The binder covers a patch of strands and adjoining loops on a YopX protein domain-containing protein from Helicobacter. The patch has a hydrophobic centre and a rim of charged side chains.

Target sequence: MQVENKKIAYWGGYRESENRFEFYLDNFDCKEDACPHYIQSLAQYKHYNVVLNKDYLLGPDVSIWEFTINDLSCFWIWEADTWRSRVKIKDNPNHLKTLEKIMKDLCDVLNMLVEKGELESTDDTSND

Starting minibinder, 93 residues: SKYLERLTKGAETVAEFKKAAEVAKEVFPEVKNLRQARELQRLVFMLVLRYIDLGGTDEALLQDLKRIHKQVVALVEEKEAEVRARGGNPANV

Folding the sequences together gives this model.
Amino acid sequence: MQVENKKIAYWGGYRESENRFEFYLDNFDCKEDACPHYIQSLAQYKHYNVVLNKDYLLGPDVSIWEFTINDLSCFWIWEADTWRSRVKIKDNPNHLKTLEKIMKDLCDVLNMLVEKGELESTDDTSND
Amino acid sequence: SKYLERLTKGAETVAEFKKAAEVAKEVFPEVKNLRQARELQRLVFMLVLRYIDLGGTDEALLQDLKRIHKQVVALVEEKEAEVRARGGNPANV
């Protein structure tokens, strides 16, 4: 089967019934130890101030990095069984629009890295 | 322990998370070996992740859960060292 390179994208947002404020990254996976690199890519390639908490949580099935981006507190949550990541606001739904802009910029950076040959996109929708 | 696992999987309120945290602290001194330490780590990490995923906003509770997890990681490292000291390989446990 021929697999096309898909654009890295985000989805999700606020789900009031579950009180959740998070975005998943589609068509993107990475090794656990690469997550800090991609979190910090917004500072490297965009005009964001990113502060990564060095006291990250490495579990057997999930890893969690806490960070701020322009003073917005977030989690980067990586799942070992899929190598996929999601980004979540720590505590304040009023900043969801700000996080969505950040996620759009993140996807732009990640897709630029794919175009430069520094990252391969993945097809998250092809299973069954 | 099975009790801690049930508390962790069922926690939804701050009080339930605090109860699970207290039970984890009670289990900590009963850990005898690397396998038990890793199981405790798994359960405490699951508790932290559930709190985050449910949108928990009590920062003091989050920091307490993270502190407990850090202590359990140190316990796992201690048990790994015990395995190595007797000539074993922790990766094989």
């Amino acid at each position: 089967m021929q697999v096309e390179n898909k654009k890295i994208a985000y989805w999700g947002g606020y789900r009031e019934s579950e009180n959740r404020f998070e975005f998943y990254l589609d068509n993107f996976d990475c090794k656990e130890d690469a997550c800090p690199h991609y979190i910090q890519s917004l500072a490297q390639y965009k005009h964001y101030n990113v502060v990564l908490n060095k006291d990250y949580l490495l579990g057997p099935d999930v890893s969690i990095w806490e960070f701020t981006i322009n003073d917005l507190s977030c989690f980067w949550i990586w799942e070992a069984d899929t190598w996929r990541s999601r980004v979540k606001i720590k505590d304040n739904p009023n900043h969801l629009k700000t996080l969505e802009k950040i996620m759009k910029d993140l996807c732009d950076v990640l897709n630029m890295l794919v175009e430069k040959g520094e990252l391969e996109s993945t097809d998250d929708t092809s299973n069954d | 322990s099975k009790y801690l696992e049930r508390l962790t999987k069922g926690a939804e309120t701050v009080a339930e998370f605090k109860k699970a945290a207290e039970v984890a602290k009670e289990v900590f001194p009963e850990v005898k070996n690397l396998r038990q330490a890793r199981e405790l780590q798994r359960l405490v990490f699951m508790l932290v992740l559930r709190y985050i995923d449910l949108g928990g906003t009590d920062e003091a509770l989050l920091q307490d859960l993270k502190r407990i997890h850090k202590q359990v990681v140190a316990l796992v490292e201690e048990k790994e060292a015990e395995v190595r000291a007797r000539g074993g390989n922790p990766a094989n446990v």

At the start, binder helix 3 lays F45, L49 and I52 across the centre, which includes target L57, V62, I64, F75 and I77. Helix 4 adds L62 and H69, while binder D53, E59 and K66 form salt bridges with target R86, K90 and E66, respectively. All structures and outcomes here are computed, not measured, with each predicted complex judged at its interface. Each candidate makes replacements in the current lead, which is initially the starting binder.

## Candidate 1: position 42

The replacement is R to K at position 42 in helix 3, where the arginine only grazes target P60. It is predicted to be neutral, and the current lead stays. Lysine grazes the same proline, so the exchange probably matters little because it preserves both the charge and the marginal contact.

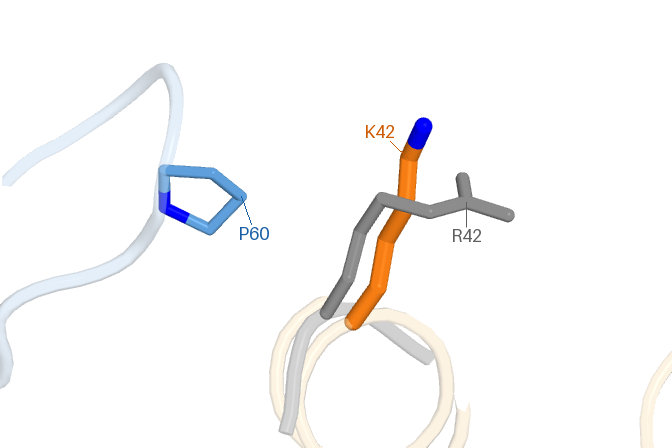
R to K at position 42 near target P60, with the old side chain gray, the new one orange and the target blue. Here and below, any dashes link polar atoms that lie close in one sampled model; only those that persist from model to model count as bonds in the text.

## Candidate 2: positions 45 and 53

Helix 3 takes F to Y at position 45 and D to Y at position 53. The phenylalanine rests on target L57, L58, G59, V62 and I64, while the aspartate pairs with target R86 near the like-charged E22. This candidate ranks far worse. No reliable binding arrangement is predicted. A buried hydroxyl or a lost salt bridge could be responsible, but their effects cannot be separated.

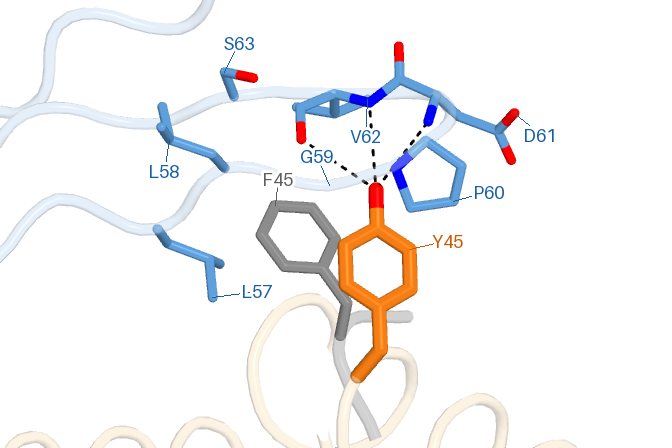
F to Y at position 45, with target residues L57 through S63.

## Candidate 3: positions 52 and 66

I to W at position 52 in helix 3 accompanies K to L at position 66 in helix 4. The isoleucine contacts target I64, F75 and K88; the lysine lies against target L57 and pairs with E66. Together they are predicted to be strongly deleterious. The binder cannot be placed with confidence, so crowding by tryptophan and loss of the charge are only possible explanations.

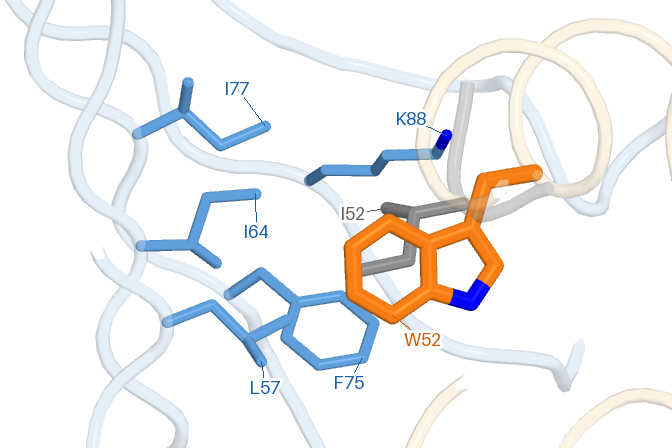
I to W at position 52, with target I64, F75, I77 and K88.

## Candidate 4: position 59

E to Q at position 59 alters a helix 4 glutamate that pairs with target K90 and lies near the acidic target E66. The result ranks far worse. Glutamine still hydrogen bonds to K90, which suggests that a neutral partner is a poor substitute for a charged one here.

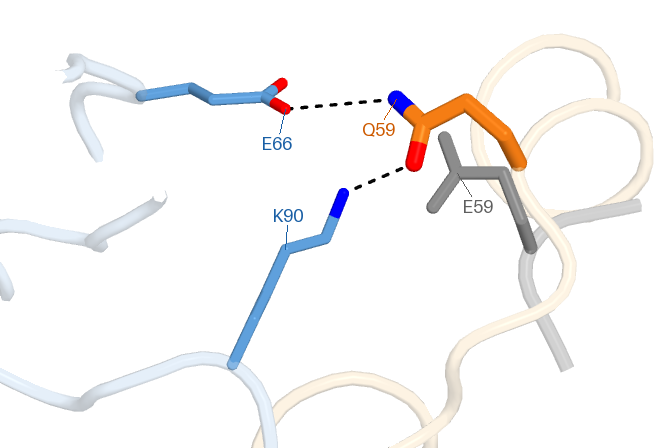
E to Q at position 59, with target E66 and K90.

## Candidate 5: positions 45 and 54

This candidate combines F to I at position 45 with L to Q at position 54, both in helix 3. The phenylalanine spans target L57 through G59, V62 and I64, whereas the leucine only brushes target N19. The pair ranks better and is carried into the current lead.

Isoleucine sits on target L57, L58 and V62, and the new glutamine has no lasting target contact. Binder Q41 now meets target G59 and P60, and binder R42 reaches target D61. A smaller side chain at 45 may let the helix settle against this loop, though neither replacement is tested alone.

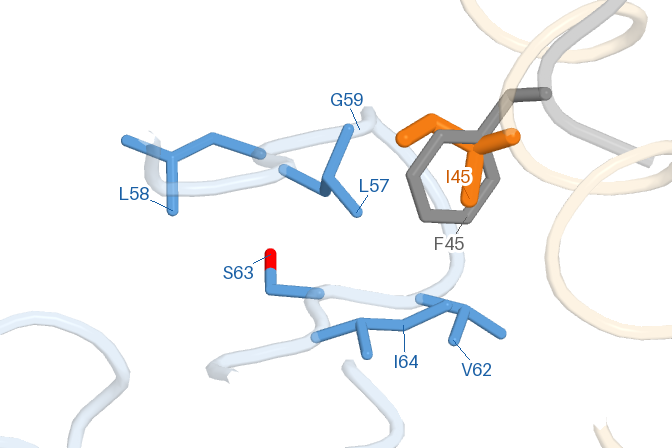
F to I at position 45, with target L57, L58, G59, V62 and I64.

## Candidate 6: position 69

Helix 4 takes H to Y at position 69. In the current lead, histidine lies against target L57 and L58 and hydrogen bonds to the L58 backbone. The replacement is predicted to be beneficial, and this candidate becomes the current lead.

Tyrosine keeps the same contacts, perhaps filling the site more fully with its larger ring. Binder V48 and L62 gain packing against target L57 and F75, respectively, and binder K66 bonds to the backbone of target D55. In exchange, binder Q41 loses target L58 and G59, and binder I45 loses target L58.

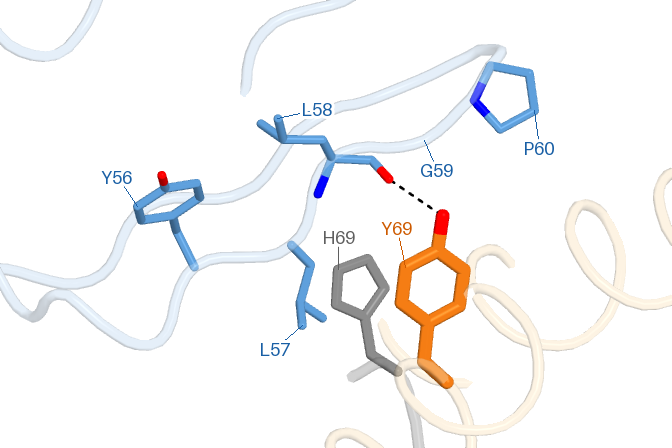
H to Y at position 69, with target residues Y56 through P60.

## Candidate 7: position 12

E to Q at position 12 changes a binder loop residue with no persistent target contact. The ranking is essentially unchanged, so the current lead keeps glutamate. Glutamine also stays clear of the target, which probably explains the indifference.

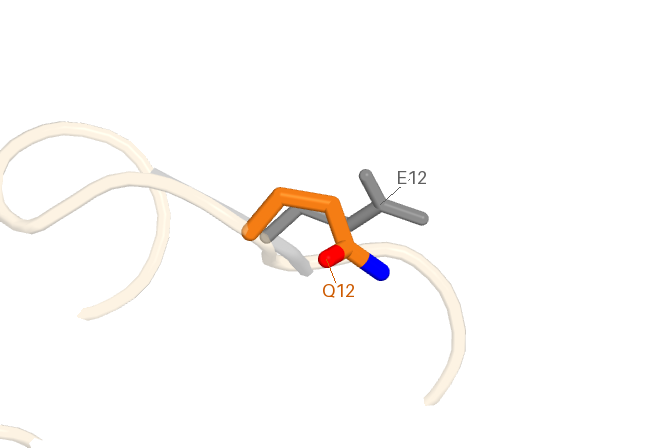
E to Q at position 12, with no target residue near enough to draw.

## Candidate 8: position 66

The replacement is K to N at position 66. The lysine now forms salt bridges with target D55 and E66, bonds to the D55 backbone and leans on target L57. This candidate ranks worse. Asparagine touches D55 and L57 without those polar bonds, and some packing against target P60 and F75 disappears. It likely lacks the reach and charge to join the two acids.

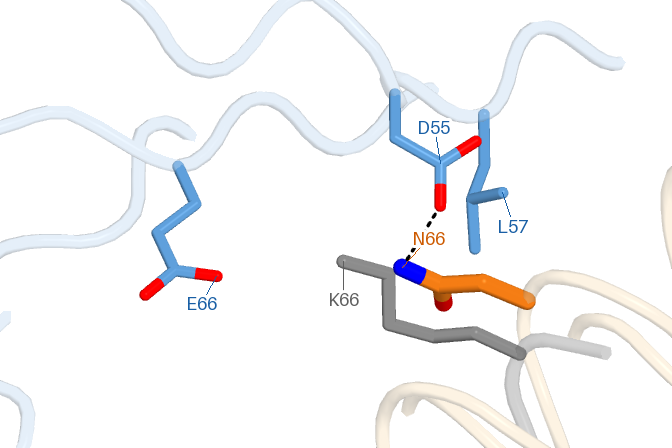
K to N at position 66, with target D55, L57 and E66.

## Candidate 9: position 42

R to E at position 42 reverses the charge of a side chain that now rests on target P60 and pairs with target D61. The prediction is deleterious. Glutamate puts a negative charge beside D61, plausibly turning attraction into repulsion. Binder L49 also loses contact with target V62.

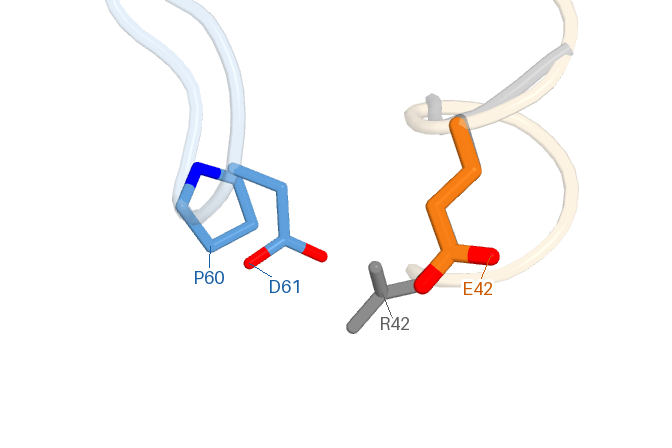
R to E at position 42, with target P60 and D61.

## Candidate 10: position 66

K to Y at position 66 exchanges the lysine that links target D55, L57 and E66 for an aromatic residue. It ranks far worse than the current lead. Tyrosine touches all three and hydrogen bonds to target E66, but forms no salt bridges, and binder Y69 loses its hold on target L58. The ring may therefore disturb a neighbouring contact as well as removing the charge.

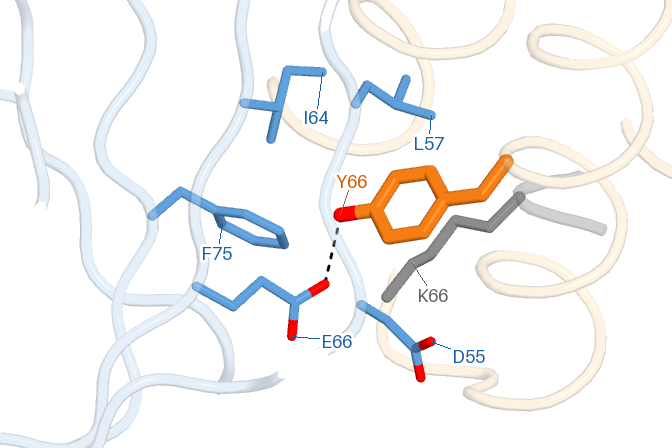
K to Y at position 66, with target D55, L57, I64, E66 and F75.

## Candidate 11: positions 49 and 59

L to R at position 49 comes with E to D at position 59. The leucine covers target V62, I64 and I77, and the glutamate pairs with target K90. The combination ranks worse. Arginine retains V62 and pairs with target E79, but leaves both isoleucines and approaches the positive target R86. Aspartate makes no stable contact, apparently falling short of K90. Either change could account for the decline.

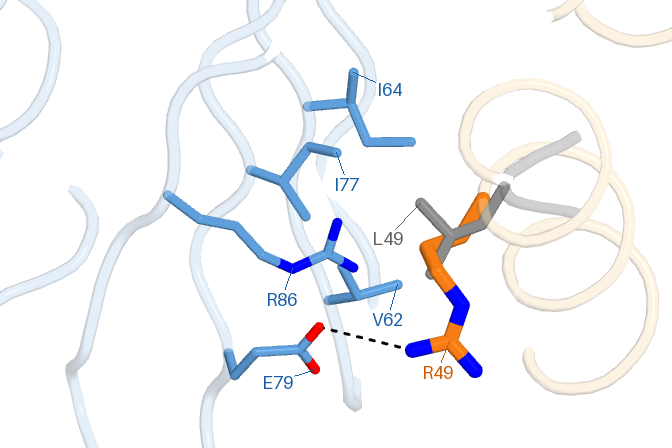
L to R at position 49, with target V62, I64, I77, E79 and R86.

## Candidate 12: positions 53 and 66

Here D to E at position 53 joins K to H at position 66. The aspartate pairs with target R86 near E22, and the lysine with target D55 and E66. A strongly deleterious effect is predicted. Glutamate preserves the aspartate's contacts, while histidine touches target D55 and L57 without salt bridges. The single replacements at 66 make histidine the likelier cause, although glutamate may contribute.

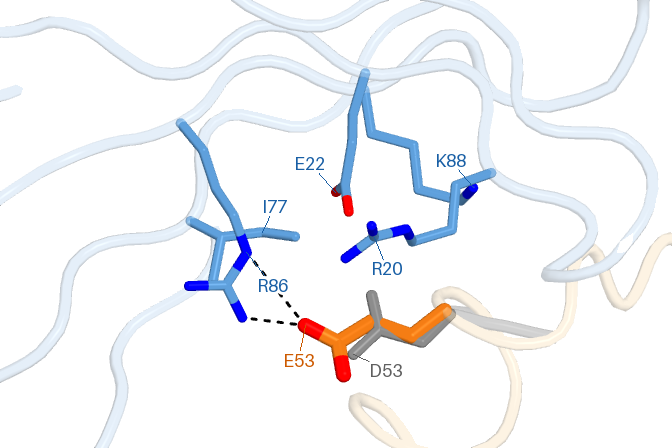
D to E at position 53, with target R20, E22, R86 and K88.

## Candidate 13: position 42

R to M at position 42 puts an uncharged chain where arginine meets target P60 and D61. The candidate ranks worse. Methionine keeps the proline contact but cannot form the salt bridge, suggesting that the charge matters in addition to the packing.

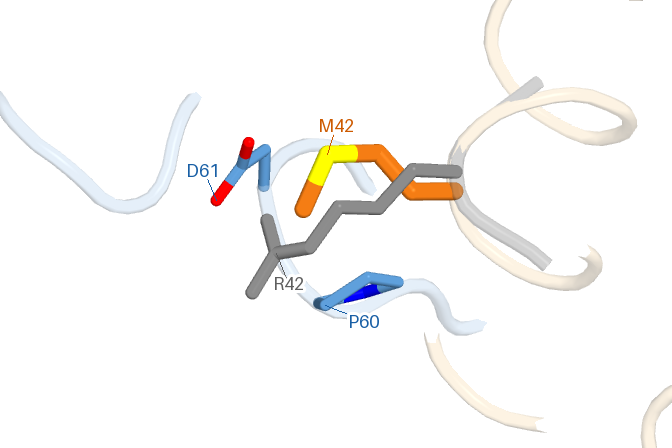
R to M at position 42, with target P60 and D61.

## Candidate 14: position 69

Y to S at position 69 replaces the ring that covers target L57 and L58 and bonds to the L58 backbone. This ranks far worse. Serine scarcely reaches either leucine, and binder K66 loses its bond to the target D55 backbone. A hydroxyl on so short a side chain seems unable to supply either the packing or the hydrogen bond.

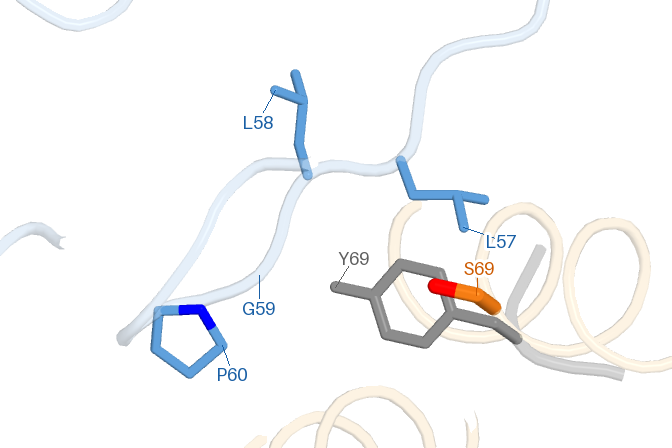
Y to S at position 69, with target residues L57 through P60.

## Candidate 15: positions 52 and 56

I to L at position 52 is paired with G to L at position 56, in a binder loop. The isoleucine sits against target I64, F75 and K88, while the glycine skims target K90. The pair is predicted to be deleterious. Binder L52 keeps I64 and F75 but loses K88, binder L56 finds no regular partner, and binder L62 comes off target F75. Altered branching at 52 or a less flexible loop could be the cause.

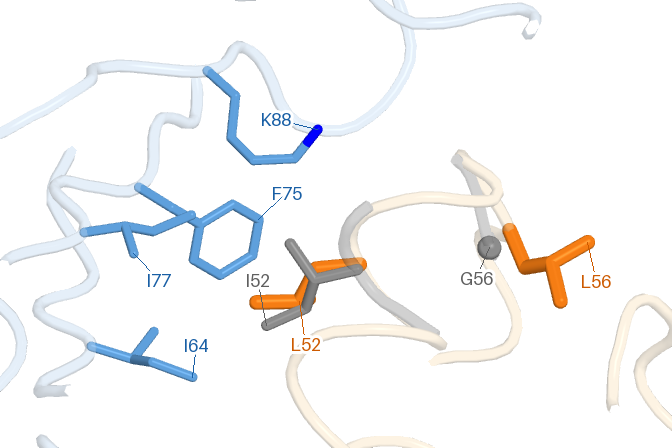
I to L at position 52 and G to L at position 56, with target I64, F75, I77 and K88.

## Candidate 16: position 59

E to R at position 59 reverses the charge that pairs with target K90. It ranks worse, and the current lead stands. Arginine holds no consistent target contact, so the lost salt bridge is the likely cost. The contacts do not explain why glutamine, tried on the starting binder, brings the larger drop.

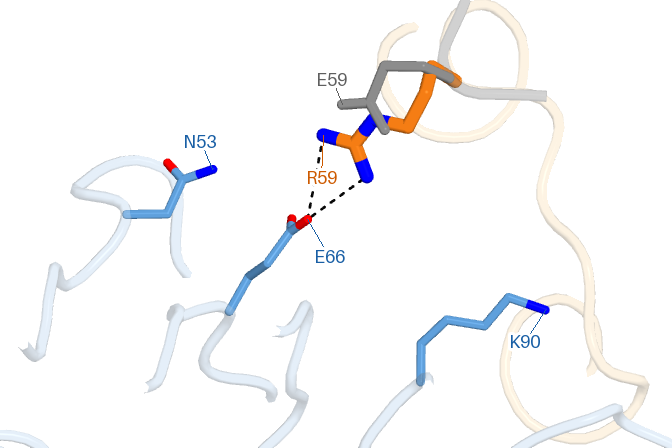
E to R at position 59, with target N53, E66 and K90.

## The resulting design and the target's preferences

The best design overall is candidate 6, which ranks far better than the start and has a confidently predicted interface. It carries F to I at position 45, L to Q at position 54 and H to Y at position 69.

Final sequence: SKYLERLTKGAETVAEFKKAAEVAKEVFPEVKNLRQARELQRLVIMLVLRYIDQGGTDEALLQDLKRIYKQVVALVEEKEAEVRARGGNPANV

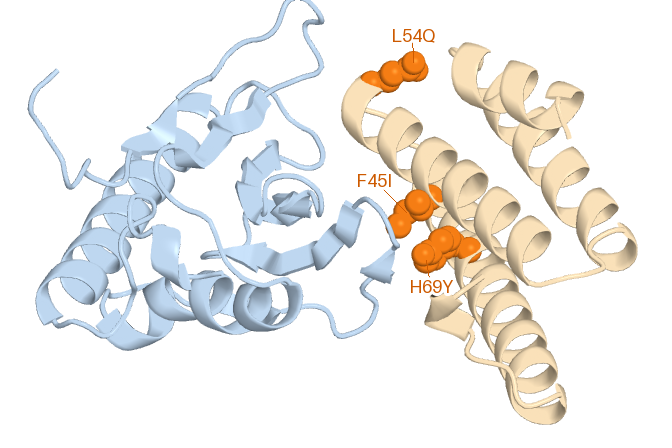
The whole final complex, with the target pale blue, the binder pale orange and side chains that differ from the start as orange spheres.

The predictions favor aliphatic side chains over the target's hydrophobic centre, supplied by binder I45, V48, L49, I52 and L62. Individual preferences there remain tentative, since 45, 49 and 52 change only in paired replacements, and 48 and 62 are never varied. At binder position 69, they favor a ring that covers target L57 and L58 and hydrogen bonds to the backbone, with tyrosine ahead of histidine.

Around the rim, they favor long side chains of complementary charge: binder R42 for target D61, binder E59 for target K90, and binder K66 for target D55 and E66. Binder D53 and K70 add modelled salt bridges to target R86 and D55, though neither is tested alone. The changes to avoid, on these predictions, are neutralizing or reversing the charges at 42, 59 and 66, placing a small residue at 69 and, less certainly, introducing bulkier or charged side chains over the hydrophobic centre.